Redesigning a nanobody against a bacterial ABM domain protein

The target, a bacterial ABM domain-containing protein: MASSLFRTRESPWTRRGPHRGCSTLSWNPHDRSGYSRGGLRHVGRYEGVTMLAMWVKVRVKPQLRQRFLEAIEVDALGSERDEPGCLRFNVLQDERDENVYYFYEVYEDQAALEAHRTMPHYAVWRAAADTLDGPAEATRCKTVFPAGRAYWAKP

The starting nanobody: EVQLVESGGGLVQPGGSLRLSCAASGRISSDNYMGWYRQAPGKGRELVAGITNDGRPFGYADSVKGRFTISRDNAKNTLYLQMNSLRPEDTAVYYCAFLNIDRSGGTTRQYTYWGQGTLVTVSS

Predicted complex (target, then binder):
Amino acid sequence: MASSLFRTRESPWTRRGPHRGCSTLSWNPHDRSGYSRGGLRHVGRYEGVTMLAMWVKVRVKPQLRQRFLEAIEVDALGSERDEPGCLRFNVLQDERDENVYYFYEVYEDQAALEAHRTMPHYAVWRAAADTLDGPAEATRCKTVFPAGRAYWAKP
Amino acid sequence: EVQLVESGGGLVQPGGSLRLSCAASGRISSDNYMGWYRQAPGKGRELVAGITNDGRPFGYADSVKGRFTISRDNAKNTLYLQMNSLRPEDTAVYYCAFLNIDRSGGTTRQYTYWGQGTLVTVSS
């Protein structure tokens, strides 16, 4: 294990072991710039390079909120730091119901999502399932725009 | 910062038992998690079981429930896995994982450390 792994750095590329889960999706700006100006213009634009997103709604038990937040923070920070294939992990609170939270997770592809589920930070989140009031509700999505991996790359 | 030393792997017949150990040392925060993972040849890595700082097990793989027991000794910062009734499909490299979490100061700092792995072979 390299000693540099004990440091948090801002570049997603400095956390690499082998570049596993990095998308091999060929992104080609040419596909957008030259694509049809006839009646079908822009359709292929939205079918180009896409990422896998998970939209997750949870309800928490109010008395266990701090434990919930600590666990999901570990999962979110670990995912963005240690998983080259996890492009976003954002935790949002519903303004109209403080006990409802949403996770917005974006992965390069299915392999990246599967890798996420093997990580110790994910296991920490699983250990906090009893903080939830009812089951998590997850919706699997594809990104539509912005297109291209460059926008999705982490700072 | 955190060093992990695994031991206890080896060759064993089906139905046998092994006990794995993982000693952690270095800059260990009071807020941490430990776990055993395994990777069989040609397979992805999977969680075998995790354990919280205060010793609560979680996340046992379905295939090991009732046969494996995770535990830890916080005075020694050592993680254990008691593996009973071993089967050929338990053959894998077993890895210790340590997730160190420091919430002091204004920013959470966390790091995951992995051991080098110890081979368990279950074969007649």

The site lay mainly on two helical stretches of the target. One offered Val74 and Leu77 among the charged Arg67, Glu70, Glu73 and Arg81. The other ran from Thr118 to Ala127 and included Pro120, His121, Ala123 and Val124. The nanobody met them with all three CDR loops and part of its framework.

Every structure and every verdict on binding here came from computation, and none from experiment. Each trial edited the incumbent, the best design up to that point. Edited residues always belong to the binder, which is numbered sequentially rather than by an antibody scheme.

The first trial was Leu99Ile, in CDR3, where leucine rested against the target's His121. The edit was computed to be favorable and was kept. Isoleucine retained His121 and also reached the target's Val74 and Pro120, while binder Phe58 gained target Val124. Binder Ile101 loosened its contact with Val74, and binder Tyr111 lost a hydrogen bond. Isoleucine branches closer to the backbone than leucine, a shape that may have fitted better between the helices.

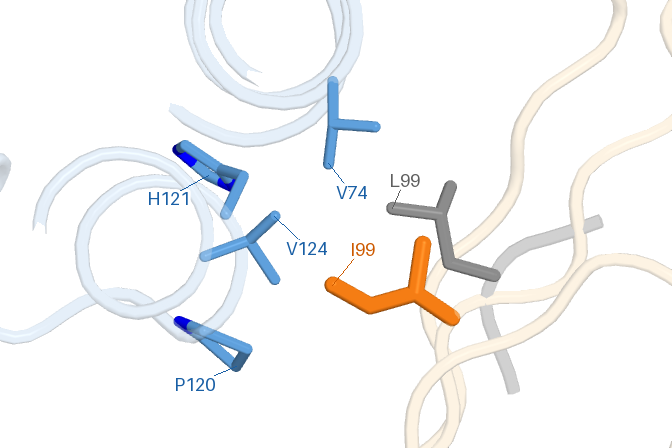
Leu99Ile beside target Val74, Pro120, His121 and Val124, with the old side chain gray, the new one orange and target residues blue. Throughout, dashed lines are the polar contacts of just the one model drawn; the text goes by what most predictions agree on, which may be fewer bonds.

Trial 2 combined Ile101Val + Thr107Arg + Tyr111Glu in CDR3. Ile101 grazed the target's Val74, Thr107 had no stable partner, and Tyr111 lay against the target's Arg81. The variant came out ahead in the prediction and became the incumbent. Glu111 added a salt bridge to Arg81, while the other positions made no new contacts. Charge pairing was a plausible contributor, but no edit was tested alone.

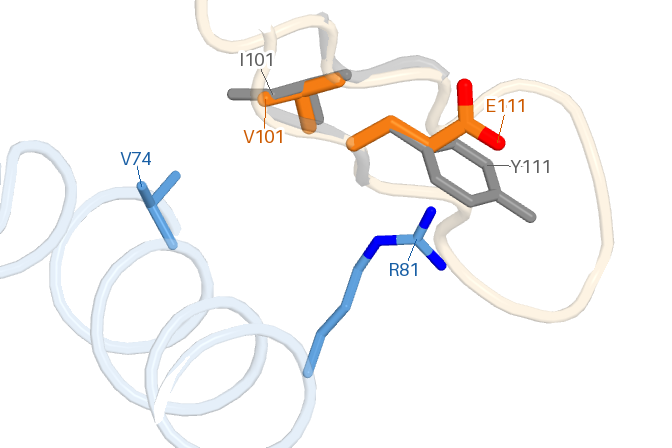
Ile101Val and Tyr111Glu with target Val74 and Arg81.

Trial 3, Thr52Ser, altered a CDR2 residue with no lasting target contact. Predicted affinity was essentially unchanged, and the incumbent stayed. Serine found no partner either, so the missing methyl group probably mattered little.

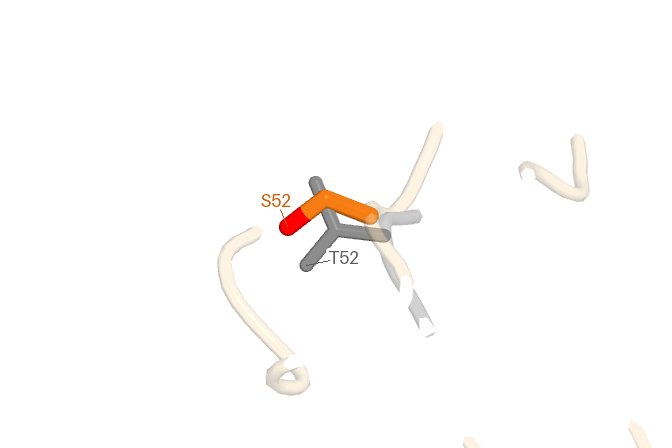
Thr52Ser, with no target residue near enough to draw.

Trial 4 paired Ile99Leu + Arg109Ser. Ile99 touched the target's Val74, Pro120 and His121, whereas Arg109 had no steady partner. The pair underperformed in silico and was dropped. The binder shifted, yet leucine touched the same residues and Ser109 none, so the contacts did not explain the loss. A preference for isoleucine would agree with the first trial.

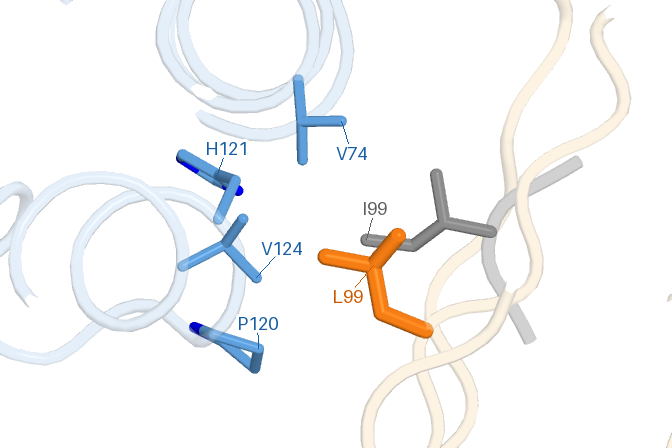
Ile99Leu among target Val74, Pro120, His121 and Val124.

In trial 5, Tyr33Phe + Phe58Tyr, the CDR1 tyrosine had been touching the target's Val124, and the CDR2 phenylalanine its Ala123, Val124 and Ala127. The prediction was a draw, leaving the incumbent in place. In a shifted pose, Phe33 held Val124 while Tyr58 kept only the alanines. Both positions remained aromatic, which may have been enough for this nonpolar surface.

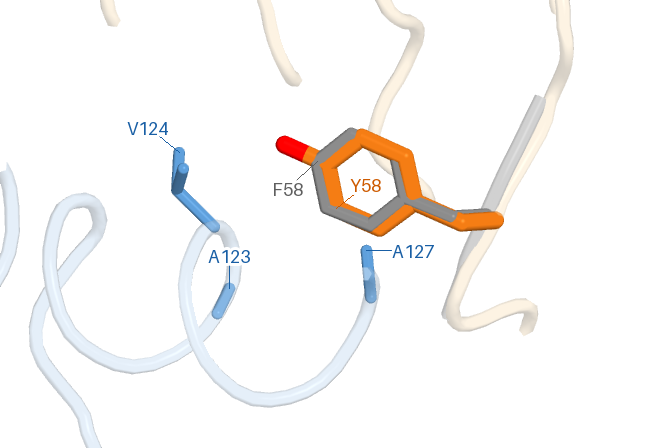
Phe58Tyr facing target Ala123, Val124 and Ala127.

Trial 6 tested Phe58Tyr + Glu111Phe, changing the ring on the target's Ala123, Val124 and Ala127 and the acid paired with its Arg81. Expected affinity stayed about level, and neither edit was kept. The pose moved, but Tyr58 preserved the ring's contacts, and Phe111 lay against Arg81 without a salt bridge. That bridge therefore looked dispensable, at least with a ring in its place.

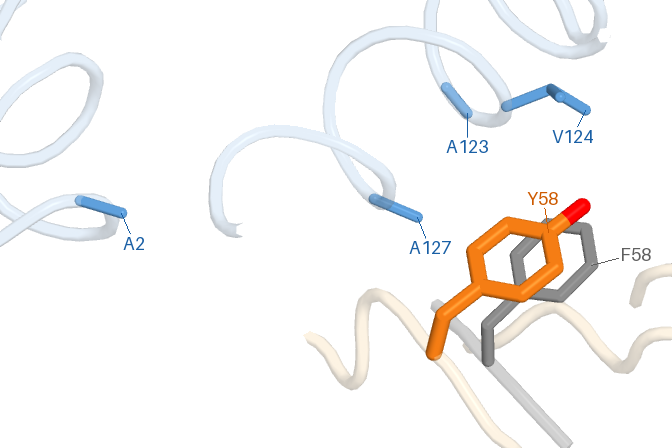
Phe58Tyr over target Ala123, Val124 and Ala127.

Trial 7 introduced Asn53Ser + Ala97Ile. Asn53, in CDR2, had no regular partner, and Ala97, at the base of CDR3, only brushed the target's Pro120. This variant was expected to be a stronger binder and took over as incumbent. Ile97 packed against Pro120, while Ser53 stayed out of contact. As the binder resettled, its framework Tyr37 formed hydrogen bonds to the backbone of target Thr118 and Met119, and its Ile99 left His121. Filling space beside the proline was the likeliest benefit, though the edits were not separated.

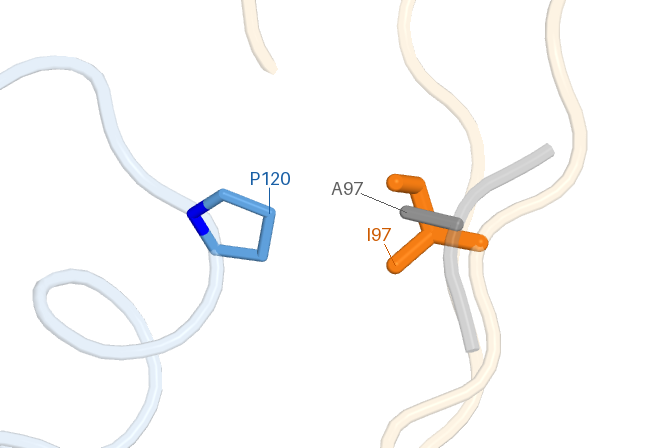
Ala97Ile next to target Pro120.

Trial 8 was Ile99Phe, at a residue now seated on the target's Val74 and Pro120. The edit was computed to be strongly unfavorable and was discarded. The ring added target His121 and Val124, but the pose changed: binder Tyr33 lost Val74, Tyr37 its bond to Met119, and Phe58 its contact with Val124. The extra bulk probably displaced its neighbors, showing how a residue can touch more while the whole design suffers.

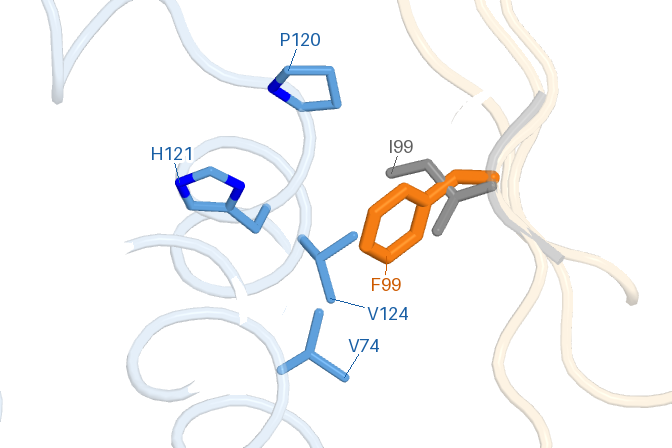
Ile99Phe among target Val74, Pro120, His121 and Val124.

Trial 9 made Tyr33Asn + Ile99Lys. Tyr33 covered the target's Val74 and Val124, and Ile99 its Val74 and Pro120. The variant fell far behind in the prediction and was rejected. No reliable binding arrangement emerged, so new contacts could not be read. Placing an amide and a charge against nonpolar groups was a likely cost.

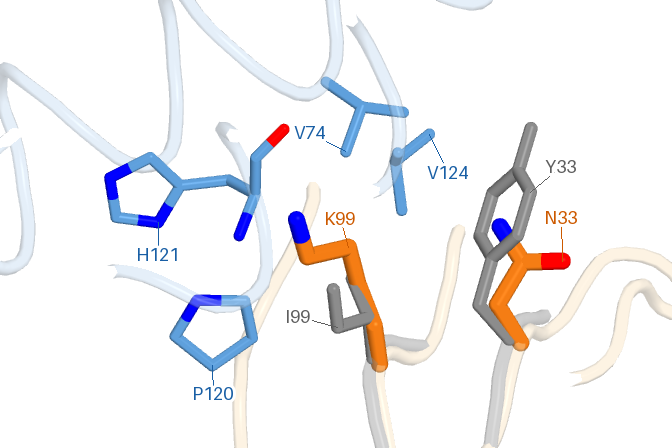
Tyr33Asn and Ile99Lys overlaid on the earlier pose, with target Val74, Pro120, His121 and Val124.

Trial 10 combined Arg56Phe + Phe58Ala + Gln110Val. Arg56, in CDR2, sat near the target's like-charged Arg67, and Phe58 covered its Ala123, Val124 and Ala127. Gln110, in CDR3, touched target Val74 and Leu77 and made hydrogen bonds to Arg81, through its own backbone, and to the backbone of Val74. The set was expected to reduce affinity sharply and was not kept. In the shifted complex, Phe56 had no partner, Ala58 merely skimmed Ala127, and Val110 lost the bond to Val74. Any relief of charge repulsion was probably outweighed by these losses.

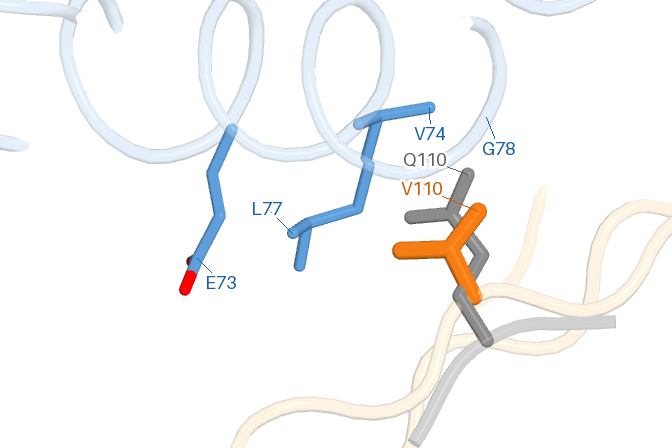
Gln110Val beside target Glu73, Val74, Leu77 and Gly78.

Trial 11, Phe58Lys, changed only the ring lying on the target's Ala123, Val124 and Ala127. The result was expected to be a much weaker binder, so phenylalanine stayed. The binder moved, and lysine made no steady contact. A flexible, charged chain apparently could not replace a flat face over these small nonpolar residues.

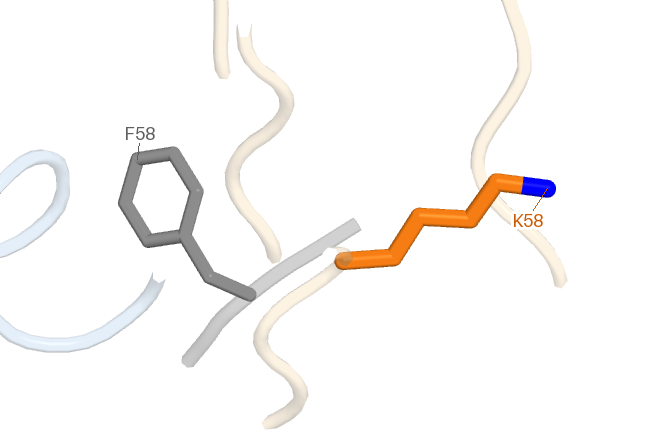
Phe58Lys, with no target residue within drawing distance.

Trial 12 was Tyr33Leu, replacing the ring that spanned the target's Val74 and Val124. It underperformed badly in silico and was set aside. Leucine touched Val124 and Ala127 but not Val74. Binder Arg56 gained a salt bridge to target Asp130 as the pose shifted, but binder Tyr37, Phe58 and Ile99 each lost packing. Hydrophobicity alone seemed insufficient here without a ring's reach.

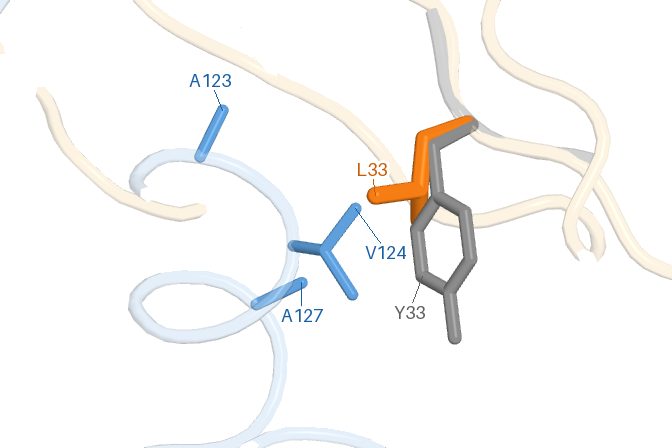
Tyr33Leu near target Ala123, Val124 and Ala127.

Trial 13, Val101Leu, enlarged a residue that scarcely reached the target's Val74. The edit was computed to be unfavorable, and valine remained. Leucine did pack against Val74, so the contacts offered no explanation. The loop may prefer a side chain branched near the backbone.

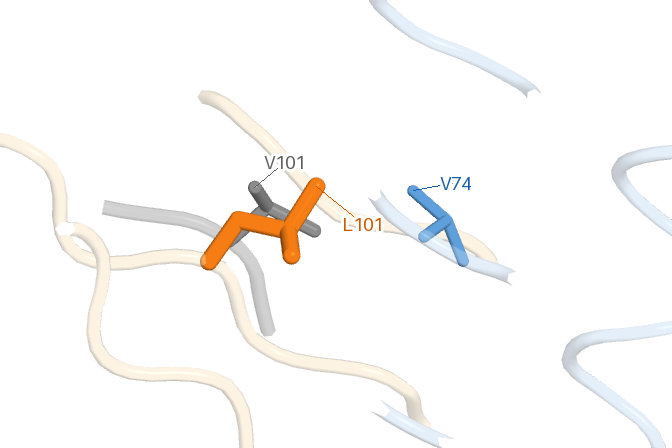
Val101Leu beside target Val74.

Trial 14 brought Arg56Glu + Phe58Leu + Ile97Leu. The old residues lay, respectively, near the target's Arg67, across its Ala123, Val124 and Ala127, and on its Pro120. The combination came out behind in the prediction and was dropped. After a shift in pose, Glu56 formed no salt bridge with Arg67, Leu58 held only Ala127, and Leu97 still met Pro120. Reduced coverage at position 58 was a plausible cause, though it was not isolated.

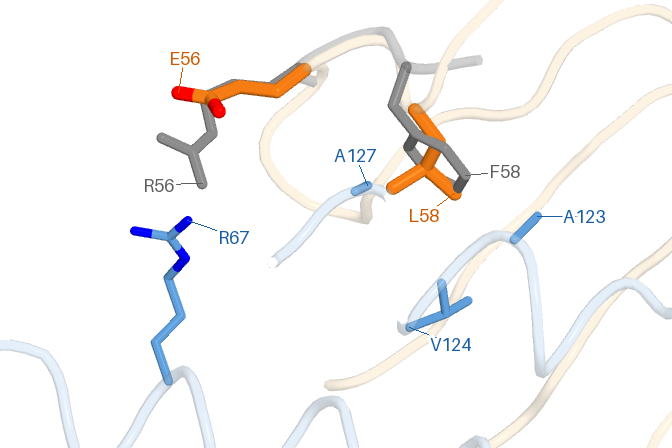
Arg56Glu and Phe58Leu with target Arg67, Ala123, Val124 and Ala127.

Trial 15 was Gln110Phe, at the glutamine that touched the target's Val74 and Leu77 and hydrogen-bonded to Val74 and Arg81. The edit was expected to reduce affinity and was not adopted. Phenylalanine packed on target Val74, Leu77 and Gly78, but the hydrogen bonds vanished and the binder's other contacts rearranged. Glutamine's polar links probably helped hold the loop in position.

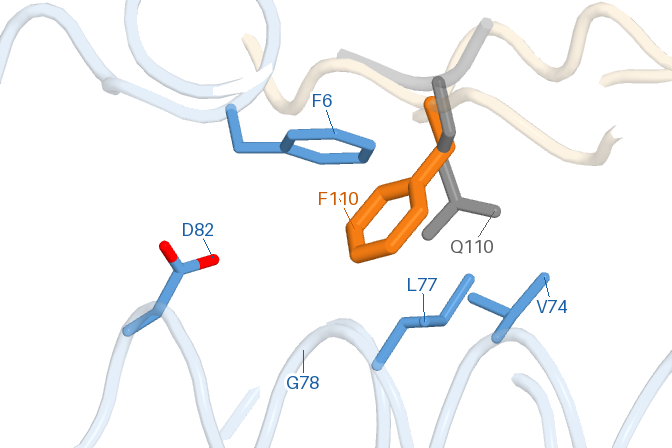
Gln110Phe with target Val74, Leu77, Gly78 and Asp82.

Trial 16 joined Ile28Thr + Ser29Phe + Ile99Leu. The two CDR1 residues had no stable partners, while Ile99 touched the target's Val74 and Pro120. The variant underperformed in silico, and the incumbent held. The CDR1 replacements stayed out of contact, and Leu99 added target His121, but the pose shifted and binder Tyr33 lost Val74. Leucine again looked the poorer fit, although the other edits could have contributed.

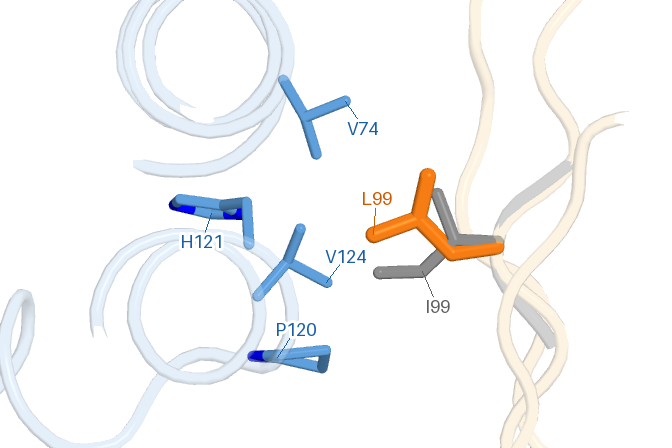
Ile99Leu with target Val74, Pro120, His121 and Val124.

Trial 17 tested Phe58Ile + Ile99Phe + Thr108Gln. Phe58 covered the target's Ala123, Val124 and Ala127, and Ile99 its Val74 and Pro120. Thr108, in CDR3, packed on target Glu73 and Leu77 and hydrogen-bonded to Glu73. The design was expected to be a far weaker binder and was rejected. Ile58 moved toward target Arg67 and Ala71, Phe99 left Pro120, Gln108 kept only Leu77, and binder Tyr37 lost its hydrogen bonds. Ile99Phe had been very costly alone and may have accounted for much of this.

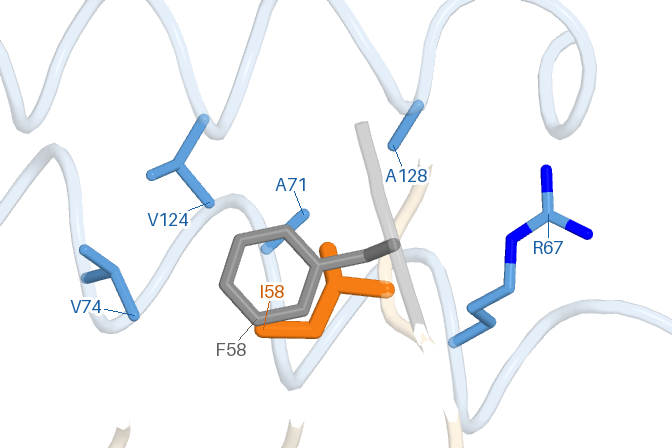
Phe58Ile with target Arg67, Ala71, Val74, Val124 and Ala128.

Trial 18, Tyr33Leu + Phe58Trp, changed the ring on the target's Val74 and Val124 and the ring on its Ala123, Val124 and Ala127. The pair was computed to be highly unfavorable and was discarded. The modelled complex was too uncertain to interpret. Since Tyr33Leu alone had fared badly, tryptophan's own effect remained unknown.

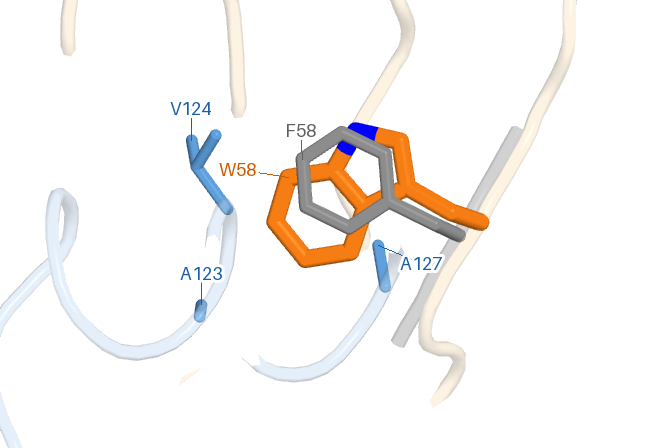
Phe58Trp overlaid on the earlier pose, with target Ala123, Val124 and Ala127.

The best design overall was the incumbent from trial 7, carrying Asn53Ser + Ala97Ile + Leu99Ile + Ile101Val + Thr107Arg + Tyr111Glu. It came out far ahead of the starting nanobody in the prediction, with a confidently modelled interface.

Its sequence: EVQLVESGGGLVQPGGSLRLSCAASGRISSDNYMGWYRQAPGKGRELVAGITSDGRPFGYADSVKGRFTISRDNAKNTLYLQMNSLRPEDTAVYYCIFINVDRSGGRTRQETYWGQGTLVTVSS

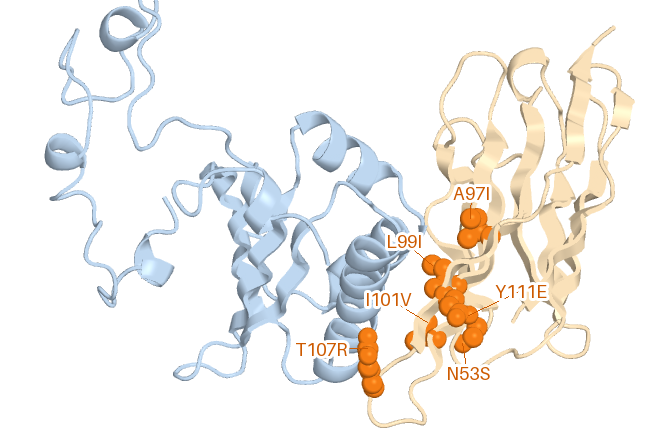
The final complex, with the target pale blue, the binder pale orange and side chains that differ from the start as orange spheres.

The predictions favored close-fitting nonpolar cover for the target's Val74, Pro120 and Ala123 to Ala127. On the binder, that meant isoleucine at 99, probably isoleucine at 97, and aromatic rings at 33 and 58, where exchanging tyrosine and phenylalanine was tolerated. Framework Tyr37 and Trp114, never edited, also enclosed Pro120, with Tyr37 bonding to the nearby target backbone.

Around this patch, the favored design used polar side chains. Binder Gln110 bonded to the backbone of target Val74, Arg103 and Thr108 engaged target Glu73, and Thr112 bonded to target Asp82, although only Gln110 among these was tested alone. The salt bridge from binder position 111 appeared optional.

The predictions argued against extra bulk at binder positions 99 and 110, leucine at 101, loss of the ring at 33 or 58, and charge on the nonpolar patch. They favored side chains that fitted without dislodging their neighbors over those that simply touched more of the target.